Side-chain substitutions in a minibinder against a DUSAM domain-containing protein

A largely helical surface that mixes aromatic rings with acidic and basic side chains poses a double problem: a binder must cover the nonpolar parts while giving nearby charges either a partner or access to water. The target here, a DUSAM domain-containing protein from Archangiaceae, offered such a surface to a 65-residue minibinder. All structures and outcomes below came from computational prediction, and none was tested experimentally.

Target sequence, possibly one domain of the full protein: MNEPHDWDKVLGLYARLERNEAIEPNADVHALCRRVARDVAISDDDAERALLTTQGTETLVREMRRRIFEGSRRLSRAFAESDRRKKSGDVAGAREVLEGVLAVEIVPLYRQHATTMLDYVDDPED

Starting binder: MEEDDKPLTEEEKKELEDLIKKAKKAKTRPSKSKVINEIVKVVEKIGFKMGLWNDVLKIFKALKN

The two are predicted to dock like this:
């Protein structure tokens, strides 16, 4: 894979902010931010408003990074805990863990993963 | 050390690619469920690395075929 994924590019922008380096306000950066904002359920209006200023852009990048990592951590923990409960015979508890993700998660990719796992949670163990 | 920010290693990429291949071949519900169980193990092992969830998406899409 020769081209970084959009989310990797946003993490790169975040890393610049953590080094106290400016993000260049160019068309490529703005297009990237608009795409990733949609990926993480930030409205087009909120994204456009943020991109009007340097500070708004920095806040947007930090919020997108926050949603990406918090959602990833939440989903990984839920997969592990749901599996642990299922292996102990507590299928209802395994379902509750995954439903708990859907109760708070707004990032479409993470919601999709939780939904797929719920579809399989009642399947027999090997 | 912030493992959340690290990219997938070549070994991790290969493991996920092998799961994509298994998912494409899984035609019965039990075989698909077996792939799901393998995904859980890989997610627990890899943790919070970038790229993980996009590759998991590819696996889930392959299971729907």
């Amino acid at each position: 894979m020769n081209e970084p994924h959009d989310w990797d590019k946003v993490l790169g922008l975040y890393a610049r902010l953590e080094r106290n380096e400016a993000i260049e306000p160019n068309a490529d950066v703005h297009a990237l931010c608009r795409r990733v904002a949609r990926d993480v359920a930030i409205s087009d209006d909120d994204a456009e408003r943020a991109l009007l200023t340097t500070q708004g852009t920095e806040t947007l990048v930090r919020e997108m990074r926050r949603r990406i990592f918090e959602g990833s951590r939440r989903l990984s923990r839920a997969f592990a805990e749901s599996d642990r409960r299922k292996k102990s015979g507590d299928v209802a508890g395994a379902r509750e863990v995954l439903e708990g993700v859907l109760a708070v998660e707004i990032v479409p990719l993470y919601r999709q993963h939780a939904t797929t796992m719920l579809d399989y949670v009642d399947d027999p163990e090997d | 050390m912030e493992e959340d920010d690290k990219p997938l290693t070549e070994e991790e990429k290969k493991e996920l690619e092998d799961l994509i291949k298994k998912a494409k071949k899984a035609k019965t519900r039990p075989s698909k469920s077996k792939v799901i169980n393998e995904i859980v193990k890989v997610v627990e092992k890899i943790g919070f690395k970038m790229g993980l969830w996009n590759d998991v998406l590819k696996i889930f899409k392959a299971l729907k075929n």

In the starting model, the binder's second helix lay along the target from S76 and F79 to Y120 and D123. Its third helix set W53 among target L75, F79, Y110 and H113, while an acidic loop near its N terminus reached target R65 and R73. In each round, a script made substitutions in the template, meaning the best design so far, and the variant was compared with that template.

Round 1 combined D4N and R29H, and the variant was predicted to bind far more weakly. Binder R29 had formed salt bridges with target D119 and D123, hydrogen-bonded to the D119 backbone and rested against Y120. The shorter, mostly neutral histidine only grazed D123, and binder S33 also lost hold of that residue. N4 stayed against target F69 but gave up the salt bridge to R73. Either lost charge could have contributed.

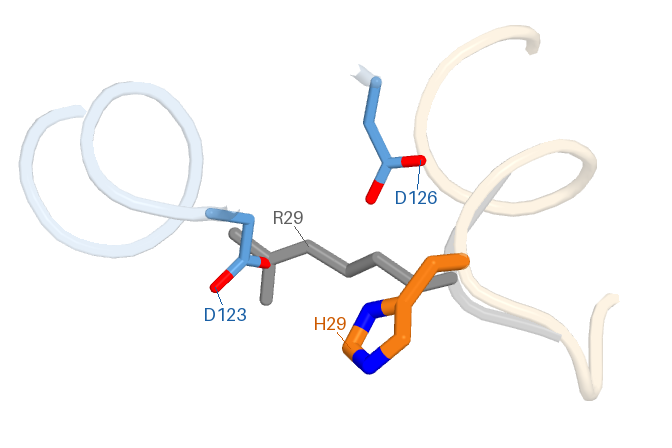
R29H near target D123 and D126, with the old binder laid onto the new pose, the old side chain in gray, the new one in orange and target residues in blue. These views use one predicted model apiece and draw its polar contacts as dashes; the text follows the consensus of the predictions, so the two can differ.

Round 2 made R29N alone, which ranked far worse. The model could not place this binder with confidence, so its contacts could not be read. Asparagine has neither the reach nor the charge of arginine, and the result suggested that the link to target D119 and D123 was an important anchor.

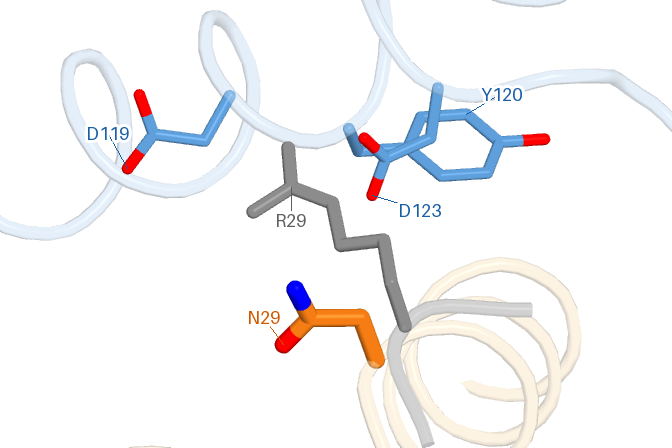
R29N with target D119, Y120 and D123.

In round 3, E44A left the ranking about the same. The binder's glutamate had touched target A80 but sat close to the like charge of D83, whereas alanine made no lasting contact. Relief of repulsion may have offset the lost packing, or neither mattered much. The starting design remained the template.

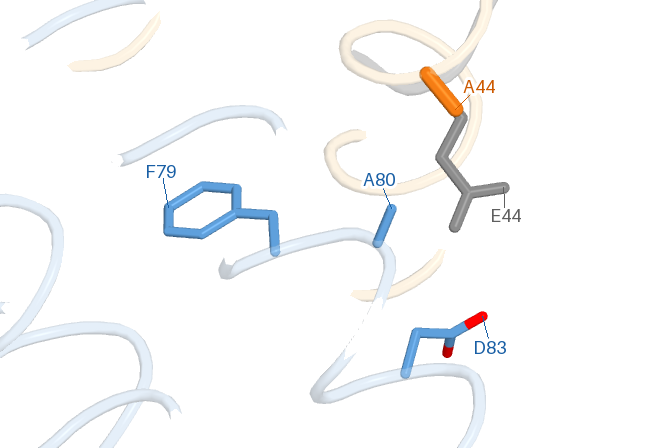
E44A with target F79, A80 and D83.

L63A, in round 4, was expected to hurt binding. Both leucine and alanine only brushed target Y120, so direct contacts did not explain the result, although the distant salt bridge from binder D5 to target R65 disappeared. The leucine may have supported the binder's own helix packing.

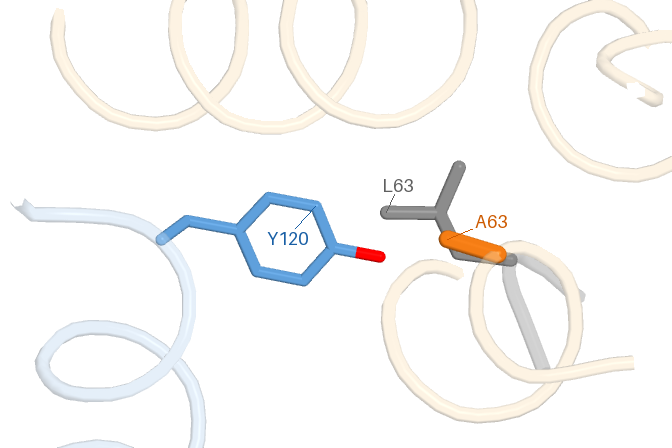
L63A with target Y120.

Round 5 tried V56Q, giving a design expected to be a much weaker binder. Valine had packed against target H113, which glutamine scarcely reached. Binder W53, a helical turn away, lost its hydrogen bond to target S72 and picked up contacts with H5 and W7. A compact nonpolar side chain at 56 probably helped to seat the tryptophan.

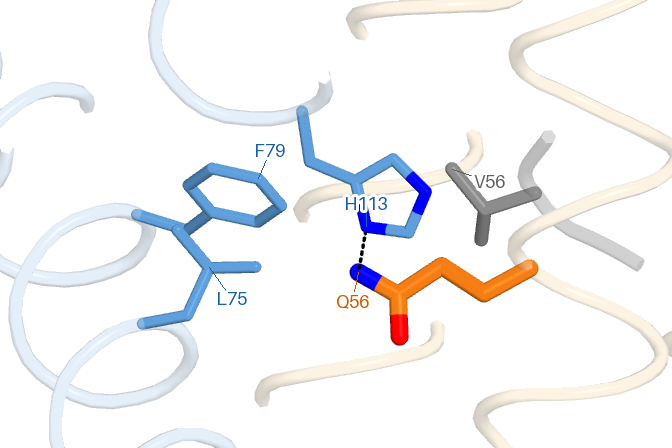
V56Q with target L75, F79 and H113.

Round 6 brought D4K, I36T and F60H together and ranked far worse. K4 lacked the salt bridge to target R73. T36 still touched target M117 and Y120, and H60 kept the phenylalanine's contacts with target H113, T116 and M117 while adding a hydrogen bond to H113. Polar groups are costly to bury, so the same neighbors may have been less favorable for threonine and histidine, but no single substitution could be blamed.

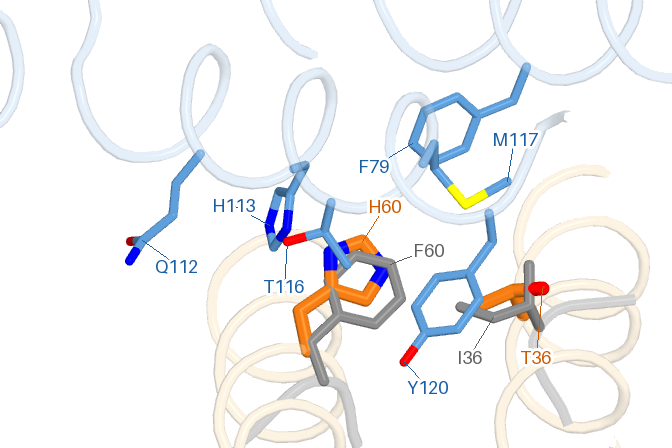
F60H and I36T with target F79, Q112, H113, T116, M117 and Y120.

With L63K in round 7, the binder was predicted to bind much more weakly, and no reliable pose emerged. Since the leucine hardly met the target, the alanine and lysine results together suggested a structural role. Shrinking a side chain that packs within the binder would be costly, and charging it more so.

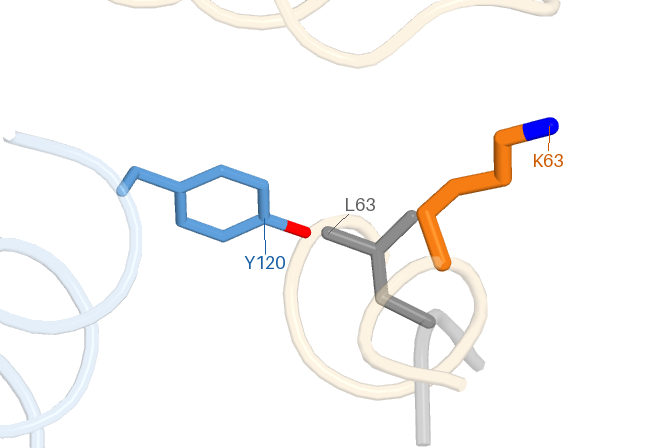
L63K with target Y120.

Round 8 paired V40E with G47H and ranked worse. Binder V40 had lain against target D83. Glutamate there gained a salt bridge to target K86 and a contact with M117, but it also put a negative charge beside D83, which may have outweighed those gains. H47, like the glycine, only skimmed target S76, though it could have strained the binder's loop.

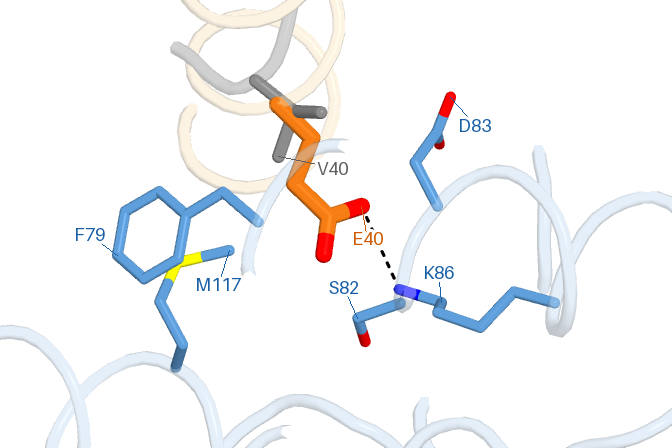
V40E with target F79, S82, D83, K86 and M117.

In round 9, E44K and L57F together were predicted to bind more tightly. K44 kept the contact with target A80 and replaced the repulsion from D83 with a salt bridge, despite lying near the positive K87. F57 retained the leucine's contacts with target L109 and H113 and extended to Q112. The binder's backbone at G47 and F48 also gained hydrogen bonds to target S76 and S72, respectively. Charge matching and broader packing were both plausible causes, and both substitutions entered the template.

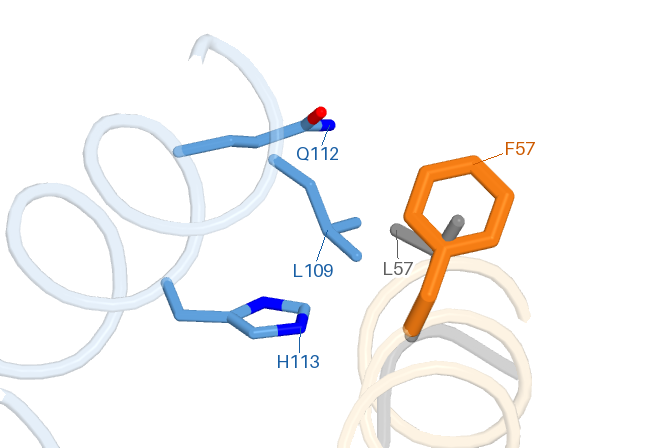
L57F with target L109, Q112 and H113.

Round 10 tested D4R, with no appreciable change in rank. In this template, binder D4 touched target F69 but no longer paired with R73. Arginine kept the F69 contact while approaching the like charge of target R65. This loop position seemed tolerant, which hinted that the other substitutions had mattered more in rounds 1 and 6. The template kept D4.

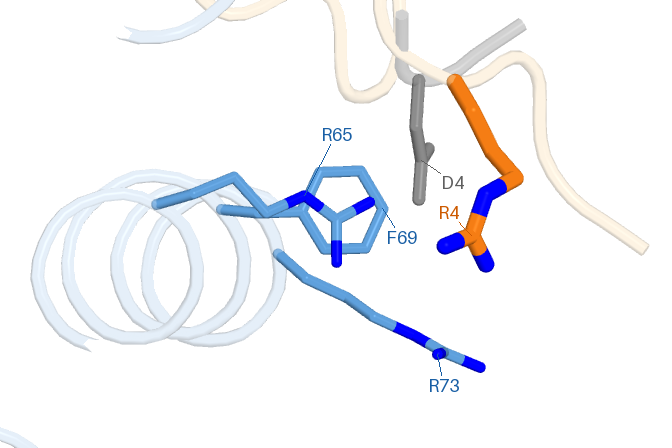
D4R with target R65, F69 and R73.

D5N and V43E, made together in round 11, were expected to hurt binding severely. N5 lost the salt bridge to target R65 and the contact with F69. E43 remained against target F79 but left S76, the pose shifted, and the backbone hydrogen bonds gained in round 9 vanished. Removing a paired charge and pressing a carboxylate against an aromatic ring were both likely costs, and this round could not separate them.

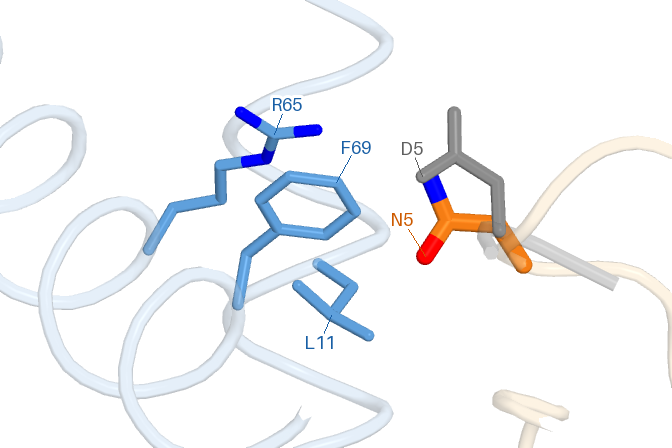
D5N with target L11, R65 and F69.

Round 12 introduced R29P, K44R and M50F, and the variant ranked far worse. Proline at 29 kept none of the arginine's contacts, and binder K32 and S33 came away from target Y120 and D123, respectively. R44 hydrogen-bonded to the backbone of target A80 but lost the D83 salt bridge and neared R84. F50 touched target W7, L11, I68 and F69, just as methionine had. Given round 2, losing R29 was the likeliest cause.

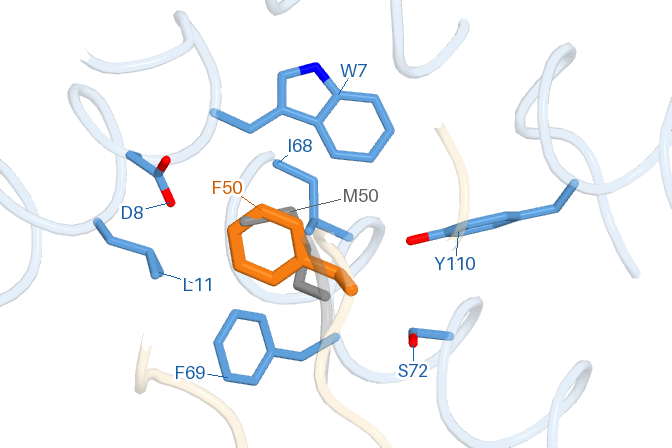
M50F with target W7, D8, L11, I68, F69, S72 and Y110.

Round 13 made M50P alone, which was predicted to bind far more tightly. Proline gave up target W7 and L11, kept I68 and F69, and added S72. A gain this large was not obvious from the contacts. Position 50 lay at the start of the binder's third helix, where proline is often favorable, so its ring may have stiffened the backbone while fitting closely against the target. P50 joined the template.

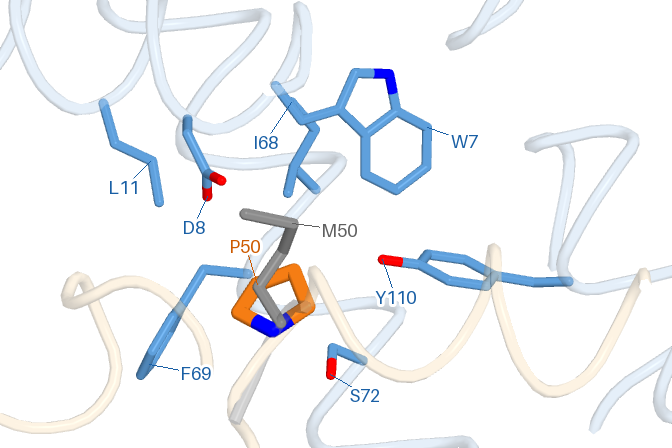
M50P with target W7, D8, L11, I68, F69, S72 and Y110.

The round 14 variant carried D5E, K32E and N54Q and ranked about level with the template. E5 kept the salt bridge to target R65 and added packing on F69. E32 and Q54 preserved their contacts with target Y120 and H5, respectively, and each added a hydrogen bond to that partner. Such bonds may have done little more than replace bonds to water. None of these substitutions was kept.

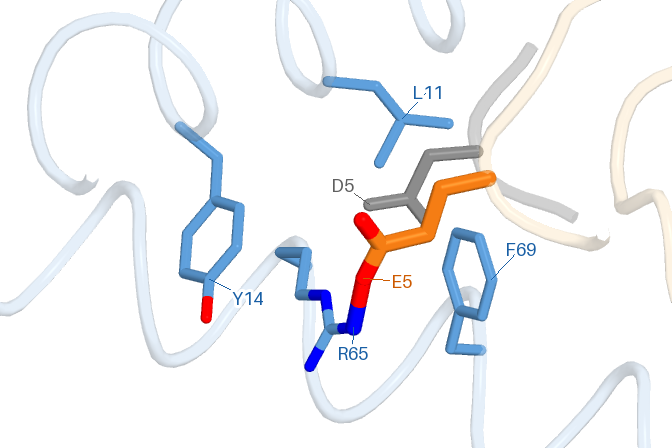
D5E with target L11, Y14, R65 and F69.

Round 15 combined D5E with N54L, and predicted binding was essentially unchanged. E5 again engaged target R65 and F69, while leucine lay against target H5 as asparagine had. The template stayed as it was.

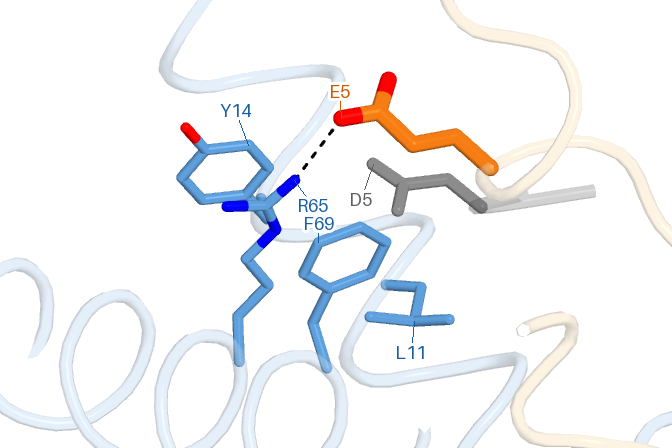
D5E with target L11, Y14, R65 and F69.

N54L by itself, in round 16, was expected neither to help nor to hurt. The contact with target H5 persisted, suggesting that binder position 54 accepted polar and nonpolar side chains alike. Comparison with round 15 also implied that D5E had added little there. N54 was retained.

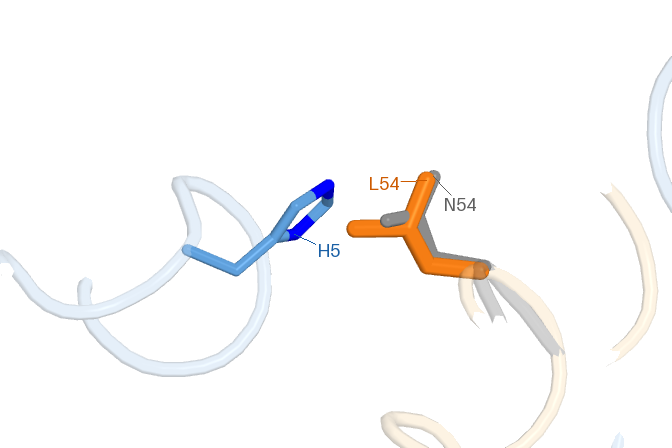
N54L with target H5.

Round 17 made D5E, K41E and F48G, and the result was expected to be a stronger binder. E5 now bridged both target R65 and R73 and touched F69, while binder D4 regained its salt bridge to R73. Binder K41 had made no persistent contact, but E41 paired with target K87, although it lay near D83. G48 kept the backbone hydrogen bond to target S72 and shed the phenylalanine's packing on R73, S76 and R77, and the bond from binder G47 to S76 was lost. Removing the ring may have freed R73 to meet the acidic loop, but the gain could be assigned only to the combination, which became the template.

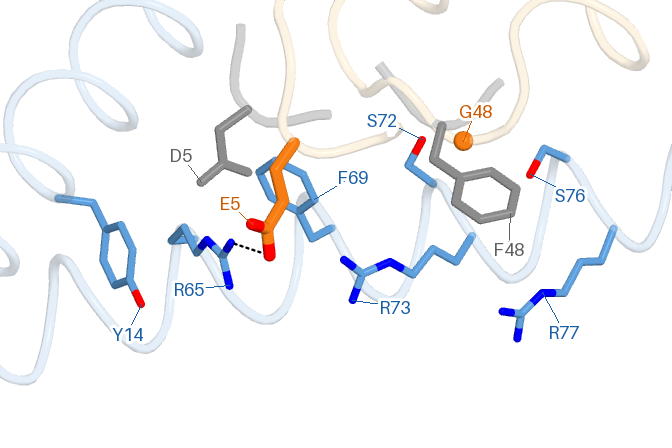
F48G and D5E with target Y14, R65, F69, S72, R73, S76 and R77.

The round 17 design was the best overall. It carried D5E, K41E, E44K, F48G, M50P and L57F, ranked far better than the start and had a confidently predicted interface.

Final binder: MEEDEKPLTEEEKKELEDLIKKAKKAKTRPSKSKVINEIVEVVKKIGGKPGLWNDVFKIFKALKN

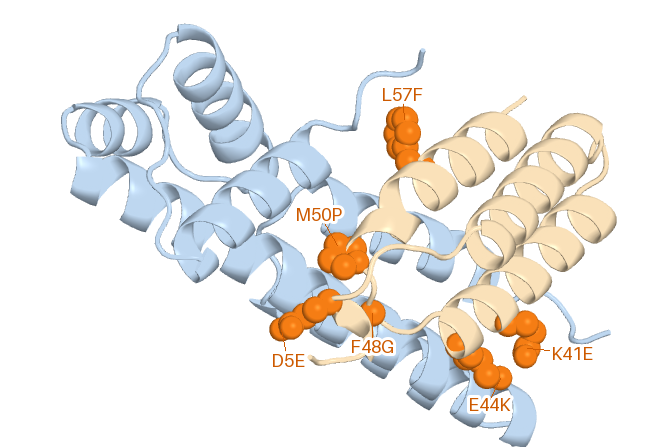
The final complex, with the target in pale blue, the binder in pale orange and the side chains that differ from the start as orange spheres.

Taken together, the predictions favored a nonpolar center flanked by matched charges. Binder W53 sat among target L75, F79, Y110 and H113 and hydrogen-bonded to S72, although it was never substituted and its importance was inferred from structure alone. Around it, the favored designs had a compact valine at 56, phenylalanines at 57 and 60 along target L109 to M117, and nonpolar I36, V40 and V43. Proline at 50, against target I68, F69 and S72, gave the clearest single gain.

At the edges, the predictions favored arginine at binder position 29 for target D119 and D123, and an acid at 5 for target R65. Lysine at 44 facing target D83, glutamate at 41 facing K87 and glycine at 48 were supported only in combinations, as was F57. Binder positions 4 and 54 appeared permissive. The changes to avoid were replacing R29, shrinking or charging L63 and making position 56 polar, along with, less certainly, polar or charged side chains at 36, 40, 43 and 60.